Student: The target is listed as the N-methyl-D-aspartate receptor NMDAR2C subunit, from bacteria: MPNVVQWRQLWTRLGVGKPDAALFERLIACYSEPHRRYHTVRHLDECFGKLEELRTEANHPEEVVELALWFHDAVYDTRRQDNEAKSAEWARATARAANLAAAVGQRVQRLIMATCHDAKPKEPDEKVLVDVDLSILGESAERFDEYEDQVREEYSWVPDDVFWKKRREILKRFLERAAIFNTRKFIQAYEARARANLERSIKRRGV

The starting antibody Fv is: VH: QVQLVQSGAEVKKPGASVKVSCETSGYISISDTISWVRQAPGHGLEWMGWININYGVANYAQKLQGRVTMTTDTSTSTAYMELRSLRSDDTAVYYCARFDVEKGAFDYWGQGTLVTVSS VL: DIQMTQSPSSVSASVGDRVTITCRASQGIDNFLAWFQHKPGKAPKLLIYAVSKLESGVPSRFSGSGSGTDFTLTISSLQPEDFATYYCQQSYGGTITFGQGTRLEIK

In silico complex, binder last:
């Protein structure tokens, strides 16, 4: 489970001697918001577990990927279309306030923006973060179905027919790719199960 | 099965503080929160704030900001609510309740703790 | 904070009656609406969550409906054990608020 020791160790590895404990609490409060169903502390915990599977795939310093992961869903409101941008702005401002090099802040911002899933990631660290964020697609059928119900509830303001039509379009777009995942390790581990989950979801909702 | 057991009734004078405990048992997700809700005599339910019991991170009702502090002891799975600068209109039954993220609602409640503020 | 306004403040009714209680939010709250029953000397009890979903063990005479800002709790045939105070609750965003309550009394 994500904790303040992990947070302090991250900032120490980034070269910051006095990590901001109040910021850690603010991030946890964001991921504890009552409107969240999927995008909670549990999502962070699952993502950090998946990141451990990909550590050898990341460029150094992998601390920048970890920092991006902490912030990637920090701002989350399903009625907005700029959640990733606002999360990325917060992460970049945080890096600047901690006196990290400007390139680190720019890299964190770019990594978080890759989680919009609009295009295939190009850089190794983008591939790692995107695969971690998408790894839910390759979970068991039970966890994947739970995830879909959780996301459906977060978007409860959208009528069923509109929501599932849009969802099917998104899932079909993933299936049209040669690979849903971008790292060799996650293609090997999760690609087949992800495709089964997505095809089941599309057929289940097409009735 | 989640169970919430609260500390006993309290009698306080105006200007004092009170700290009510809520011991939890059973599974609580790392994302679930404990809220404190009070009811003054002749009044309805008033939400005071929530705390994520696993992290000790809290969010308070605006009108109580500055007078209330919520904390946790993870070793005993216990949530605490402290209300300072007590006034007679703080006389109420204080409940703790688990917010279930899946339901978006309070599905388990403590038995309530009566706090009486009188001179 | 989102204000929740219940109507009526109290209802006097007989066993077997159909009772309707309404709740209005000061802004849209999606499906983040729950209903509670509260009897003197006892903790509140969850009846309905997500507007219309019945909590386990709650009799089917209880139902919820609504959307946007307007929500309704209905008891289709009042039973002696249903005399209580009823509250709506929103959980939209970072805060939670209750309606002021509706007291259901025996006629």
């Amino acid at each position: 489970m994500p904790n303040v020791v992990q947070w302090r160790q991250l900032w120490t590895r980034l070269g910051v001697g006095k990590p901001d404990a109040a910021l850690f609490e603010r991030l946890i409060a964001c991921y504890s918001e009552p409107h969240r169903r999927y995008h909670t502390v549990r999502h962070l915990d699952e993502c950090f577990g998946k990141l451990e599977e990909l550590r050898t795939e990341a460029n150094h310093p992998e601390e920048v990927v970890e920092l991006a992961l902490w912030f990637h869903d920090a701002v989350y409101d399903t009625r907005r279309q700029d959640n990733e941008a606002k999360s990325a702005e917060w992460a970049r401002a945080t890096a600047r306030a901690a006196n990290l090099a400007a390139a680190v802040g720019q890299r964190v911002q770019r990594l978080i923006m890759a989680t919009c899933h609009d295009a295939k990631p190009k850089e190794p660290d983008e591939k790692v973060l995107v695969d971690v964020d998408l790894s839910i697609l390759g979970e068991s059928a039970e966890r994947f179905d739970e995830y879909e119900d959780q996301v459906r509830e977060e978007y409860s303001w959208v009528p069923d027919d509109v929501f599932w039509k849009k969802r099917r379009e998104i899932l079909k777009r993933f299936l049209e790719r040669a690979a849903i995942f971008n790292t060799r390790k996650f293609i090997q581990a999760y690609e087949a199960r992800a495709r089964a989950n997505l095809e089941r979801s599309i057929k289940r909702r097409g009735v | 099965q989640v169970q919430l057991v609260q500390s006993g009734a309290e009698v306080k004078k105006p200007g004092a503080s009170v700290k009510v405990s809520c011991e939890t048992s059973g599974y609580i997700s790392i994302s679930d929160t404990i809220s404190w809700v009070r009811q003054a005599p002749g009044h309805g339910l008033e939400w005071m704030g929530w705390i994520n019991i696993n992290y000790g991170v809290a969010n308070y009702a605006q009108k109580l900001q500055g007078r209330v502090t919520m904390t946790t002891d993870t070793s005993t799975s216990t949530a605490y609510m402290e209300l300072r600068s007590l006034r007679s209109d703080d006389t109420a039954v204080y409940y703790c309740a688990r917010f279930d993220v899946e339901k978006g609602a309070f599905d388990y409640w403590g038995q309530g703790t009566l706090v009486t503020v009188s001179s | 904070d989102i204000q929740m306004t219940q109507s009526p403040s109290s209802v006097s009714a007989s066993v077997g009656d159909r009772v309707t209680i309404t709740c209005r939010a000061s802004q849209g709250i999606d499906n983040f609406l729950a209903w509670f029953q509260h009897k003197p000397g006892k903790a509140p009890k969850l009846l309905i969550y997500a507007v219309s979903k019945l909590e386990s063990g709650v009799p089917s005479r209880f139902s919820g409906s609504g959307s946007g800002t307007d929500f309704t709790l209905t008891i289709s045939s009042l039973q002696p054990e249903d005399f209580a105070t009823y509250y709506c609750q929103q959980s939209y965003g970072g805060t939670i608020t209750f309606g002021q309550g509706t007291r259901l009394e025996i006629k």

Tutor: Every structure and binding outcome here is predicted from a modelled interface, not measured.

Student: Numbering each chain sequentially, heavy-chain Ile30 rests against the target's Met1, Val41, Arg42 and Asp45. How would Ile30Lys change engagement?

Tutor: It is predicted to weaken engagement. No reliable pose emerges, so I can only infer that this partly nonpolar patch prefers a branched hydrocarbon to a charge.

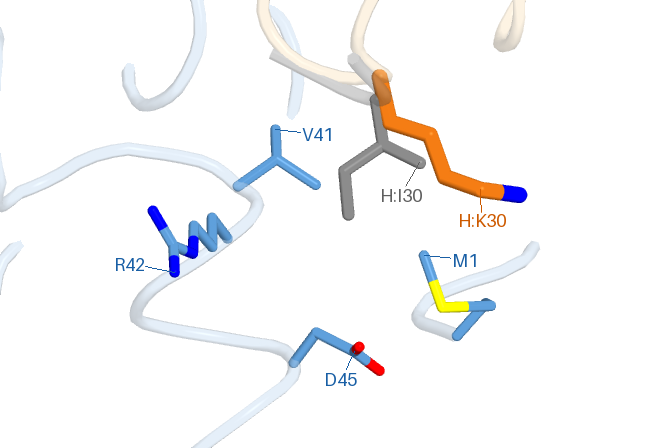
Heavy-chain Ile30Lys beside target Met1, Val41, Arg42 and Asp45, with the old side chain gray, the new one orange and target residues blue. Each close-up shows one of several predicted models, with close polar atoms joined by dashes; some don't hold up in repeat predictions, and the text doesn't count them.

Student: Heavy-chain Val57 contacts the target's helical Glu25, Ile28 and Ala29. Would ordering Val57Met give me a better binder?

Tutor: No, a worse one is predicted. The placement is uncertain, but methionine may be too long to sit snugly against the helix.

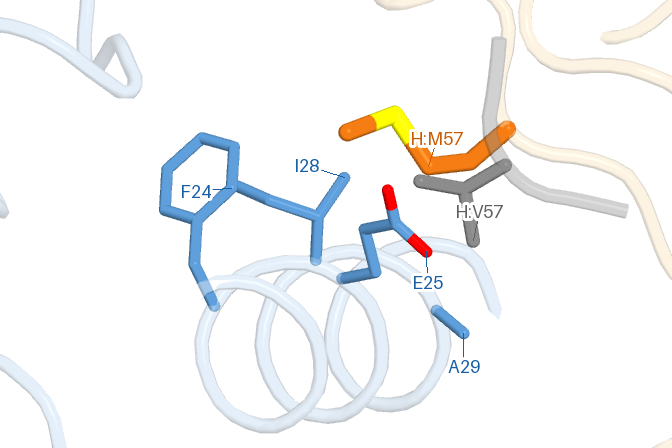
Heavy-chain Val57Met with target Phe24, Glu25, Ile28 and Ala29.

Student: Heavy-chain Lys103, in CDR-H3, only grazes target Arg37. How would you classify Lys103Pro's effect on affinity?

Tutor: Enhancing, by prediction, so we keep it. Proline also just grazes Arg37, and heavy-chain Glu102 now lies near the like-charged target Glu153. Those contacts don't explain the gain; perhaps it helps to stiffen the loop or remove a positive charge near Arg37.

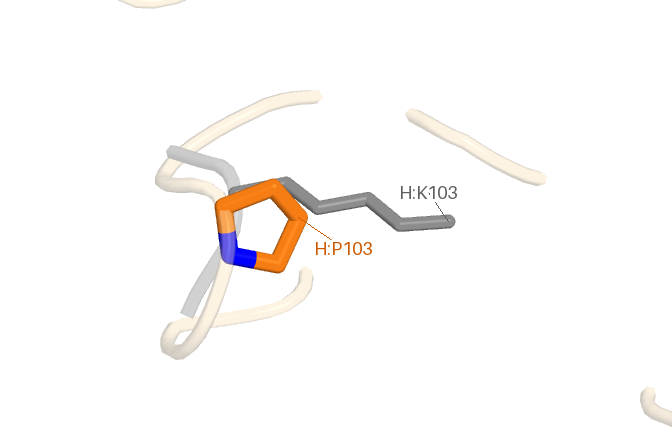
Heavy-chain Lys103Pro, with no target residue close enough to draw.

Student: Heavy-chain Phe99 lies against target Pro34. What would Phe99Trp do to engagement?

Tutor: It strengthens predicted engagement and is carried forward. Tryptophan keeps the Pro34 contact, plausibly offering the proline a broader aromatic face. Heavy-chain Pro103 gains a backbone hydrogen bond to target Arg37, while light-chain Phe32 loses contact with that arginine. Light-chain Asn31 switches its hydrogen bond to the backbone of target Ser156.

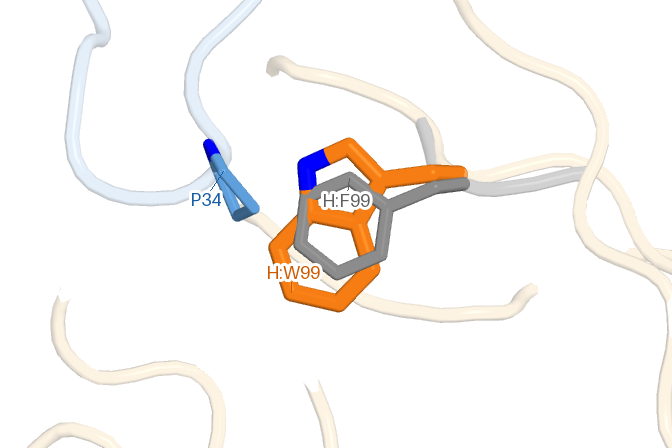
Heavy-chain Phe99Trp with target Pro34.

Student: With that tryptophan on Pro34, would heavy-chain Trp99Arg improve on the best design so far?

Tutor: No, the predicted binder is far worse. Arginine still reaches Pro34 but brings a positive charge near target Arg37, and heavy-chain Val101 loses its contact there. Repulsion and the missing aromatic face are likely causes.

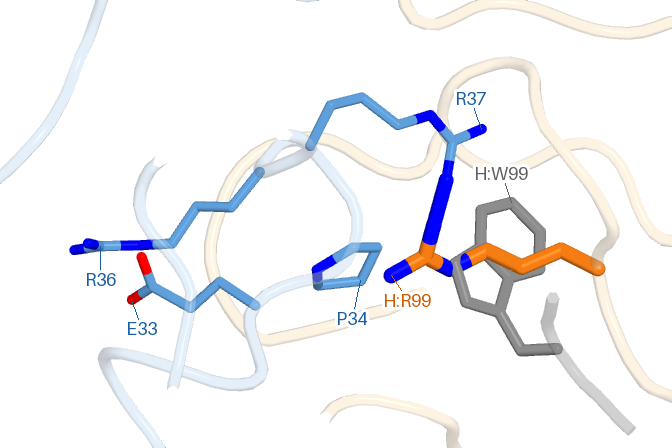
Heavy-chain Trp99Arg with target Glu33, Pro34, Arg36 and Arg37.

Student: Heavy-chain Trp50 covers target Ala29 and Ser32. Is Trp50Leu enhancing, neutral or detrimental?

Tutor: Detrimental to predicted affinity. Leucine loses both contacts and merely brushes Pro34. Though hydrophobic, it seems too small to span the gap to the helix.

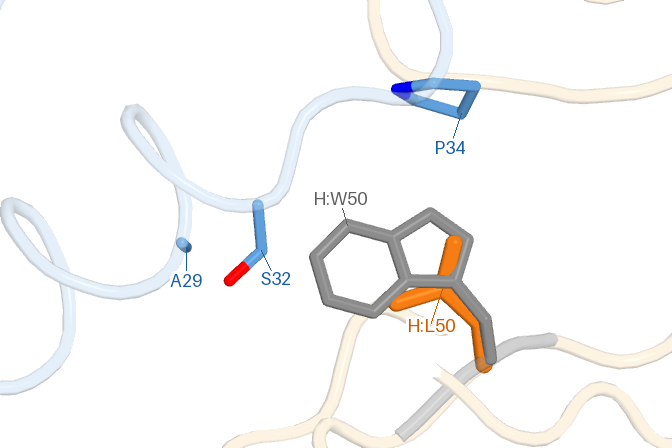
Heavy-chain Trp50Leu with target Ala29, Ser32 and Pro34.

Student: Heavy-chain Tyr55 nestles among target Met1, Pro2, Phe24, Ile28 and Val41, hydrogen bonding to Pro2's backbone. How would Tyr55Ser change engagement?

Tutor: It greatly weakens predicted engagement, with no dependable pose. Serine retains a hydroxyl, but presumably can neither fill that hydrophobic pocket nor reach the backbone.

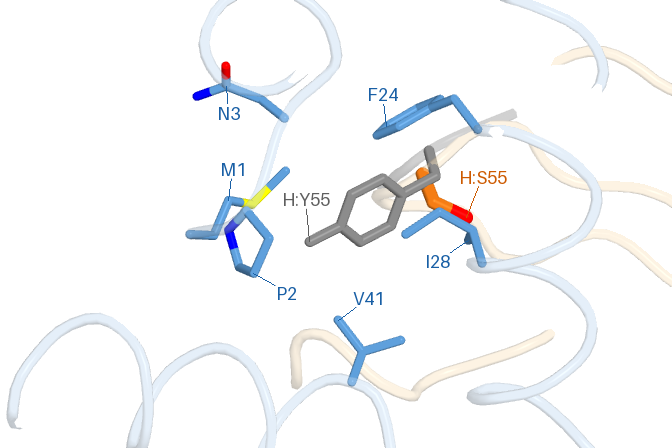
Heavy-chain Tyr55Ser laid onto the earlier design's pose, with target Met1, Pro2, Asn3, Phe24, Ile28 and Val41.

Student: Light-chain Asp30 touches target Trp157 and forms a salt bridge with Arg79. Would Asp30Ser give me a better binder?

Tutor: Yes, a better one is predicted, and the swap stays. Serine gives up the salt bridge, remains against Trp157, and hydrogen bonds to Ser156 and Trp157's backbone. A small neutral group may fit this loop better while costing less to strip of water.

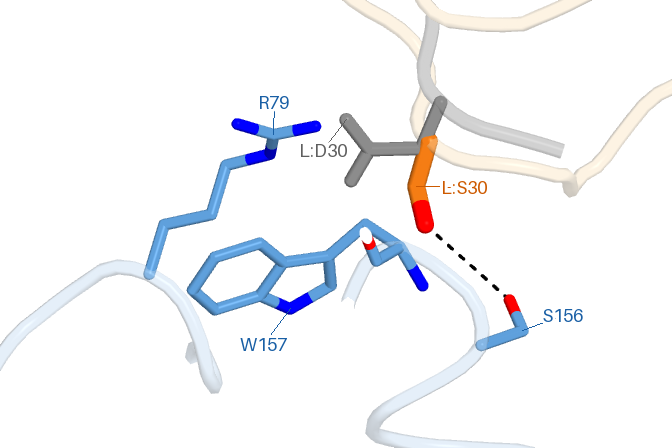
Light-chain Asp30Ser with target Arg79, Ser156 and Trp157.

Student: Heavy-chain Trp99 still sits on target Pro34. How would you classify Trp99Arg with the light-chain serine in place?

Tutor: Strongly detrimental again in the prediction. Light-chain Tyr92 gains contact with target His35, and heavy-chain Glu102 is no longer near target Glu153. But the new arginine, still on Pro34, remains close to Arg37, which supports the repulsion explanation.

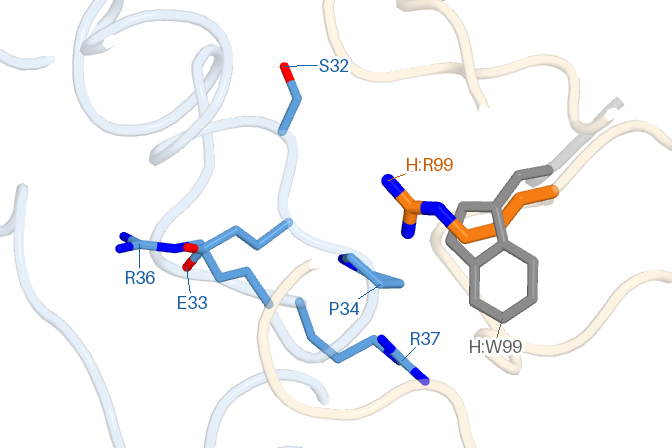
Heavy-chain Trp99Arg with target Ser32, Glu33, Pro34, Arg36 and Arg37.

Student: Light-chain Ile29 makes no consistent contact with the target. How would Ile29Phe affect engagement?

Tutor: Predicted engagement weakens. Phenylalanine reaches target Arg79, and light-chain Asn31 gains a backbone hydrogen bond to target Ser156, so the contacts don't account for the loss. This position often supports CDR-L1 from within, and a ring might distort the loop.

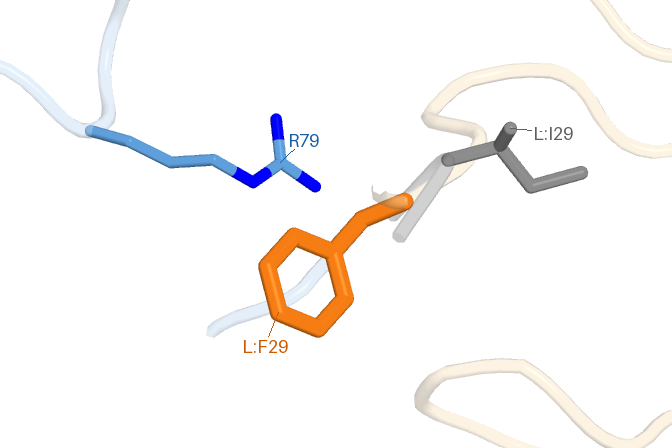
Light-chain Ile29Phe with target Arg79.

Student: Heavy-chain Gly104 scarcely meets target Arg37. Would a Gly104Trp candidate be worth ordering?

Tutor: No, it is predicted to bind far worse. Tryptophan lies against target Arg37 and Glu153, and light-chain Lys53 gains a salt bridge to Glu153. That looks favorable, so the cause is unclear; CDR-H3 may need glycine's small size or backbone freedom.

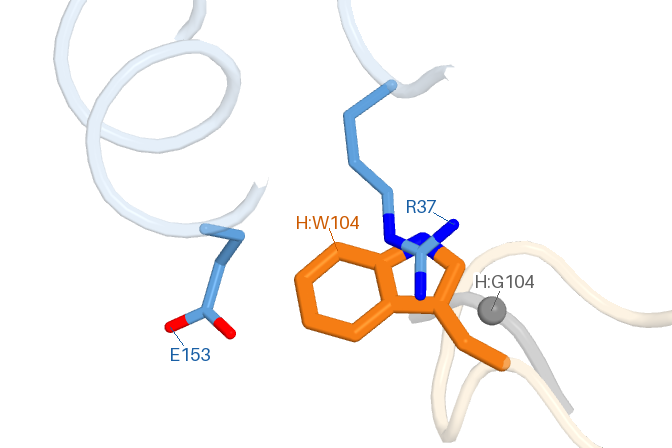
Heavy-chain Gly104Trp with target Arg37 and Glu153.

Student: Light-chain Ser30 touches target Trp157 and hydrogen bonds to its backbone and to Ser156. Where does Ser30Lys fall?

Tutor: It is predicted to be detrimental. Lysine forms a salt bridge with target Asp77, hydrogen bonds to Thr78 and contacts Arg79 and Trp157, but loses serine's hydrogen bonds. Both charges now trail serine despite their salt bridges, suggesting that small and neutral suits this spot.

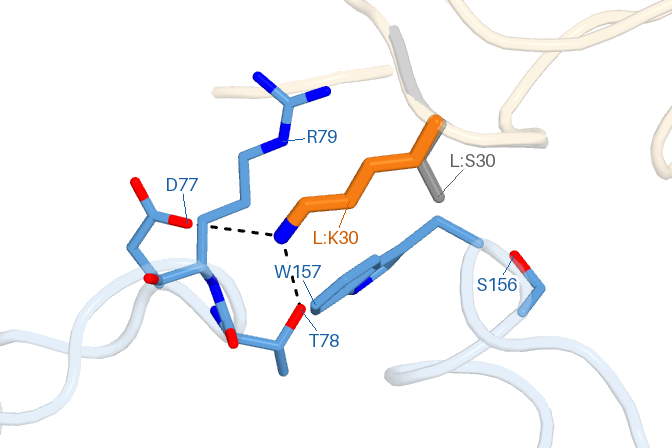
Light-chain Ser30Lys with target Asp77, Thr78, Arg79, Ser156 and Trp157.

Student: Heavy-chain Val101 leans on target Arg37. What does Val101Glu do to engagement?

Tutor: It sharply weakens the modelled engagement. Glutamate contacts Thr40 and makes no salt bridge with Arg37. It probably sacrifices useful nonpolar packing and leaves a charge without a partner.

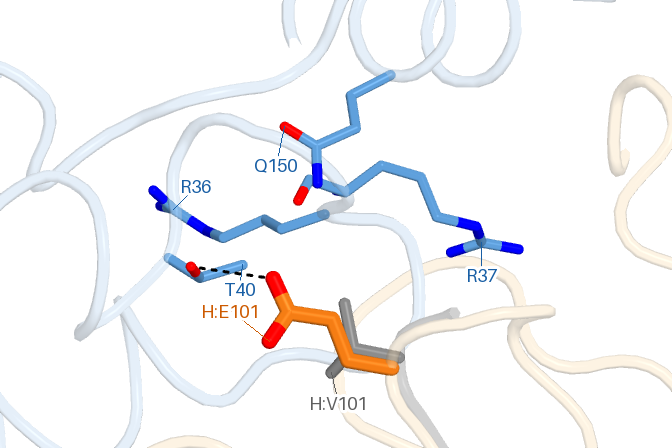
Heavy-chain Val101Glu with target Arg36, Arg37, Thr40 and Gln150.

Student: Heavy-chain Ser31 hydrogen bonds to target Thr40 and the backbone of Arg42. Would Ser31Asp give me a better binder?

Tutor: Yes, according to the prediction, so it is kept. Aspartate preserves those bonds, adds one to Val41's backbone and fits against Thr40 and Val41. These residues lie where a helix begins, and exposed backbone NH groups there would likely welcome a carboxylate.

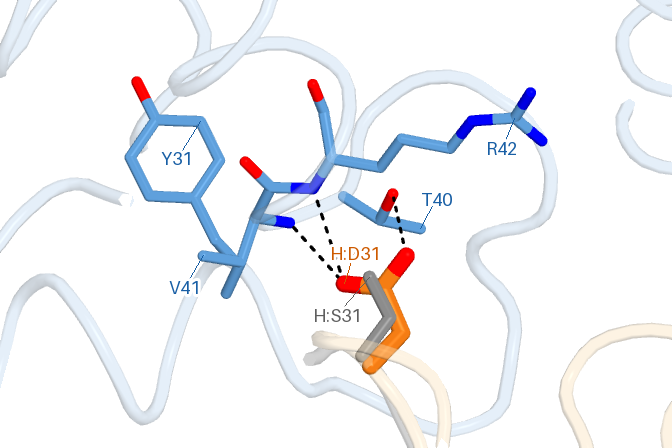
Heavy-chain Ser31Asp with target Tyr31, Thr40, Val41 and Arg42.

Student: Which design comes out best overall?

Tutor: The one combining heavy-chain Ser31Asp, Phe99Trp and Lys103Pro with light-chain Asp30Ser. It is predicted to bind far better than the start, with a confidently modelled interface: VH: QVQLVQSGAEVKKPGASVKVSCETSGYISIDDTISWVRQAPGHGLEWMGWININYGVANYAQKLQGRVTMTTDTSTSTAYMELRSLRSDDTAVYYCARWDVEPGAFDYWGQGTLVTVSS VL: DIQMTQSPSSVSASVGDRVTITCRASQGISNFLAWFQHKPGKAPKLLIYAVSKLESGVPSRFSGSGSGTDFTLTISSLQPEDFATYYCQQSYGGTITFGQGTRLEIK

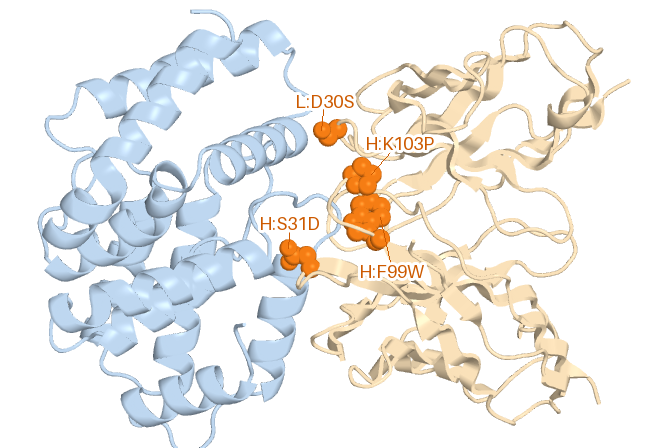
The final complex, with the target pale blue, the binder pale orange and side chains that differ from the start as orange spheres.

Student: So what does this target want from a binder?

Tutor: On the heavy chain, the predictions favor aromatics at three sites: Tyr55 in the target's Met1, Pro2, Phe24, Ile28 and Val41 pocket, Trp50 over Ala29 and Ser32, and Trp99 on Pro34. They favor branched nonpolar residues at 30, 57 and 101, aspartate at 31 to accept backbone hydrogen bonds, and proline at 103. Light-chain 30 does best as a small, neutral serine against target Trp157, although its hydrogen bonds don't persist in the final model.

They disfavor shrinking those aromatics, lengthening heavy-chain Val57, charging heavy-chain 30 or 101, placing arginine at heavy-chain 99 near target Arg37, and adding bulk at heavy-chain 104 or light-chain 29. Extra contacts, even salt bridges, don't by themselves improve predicted binding.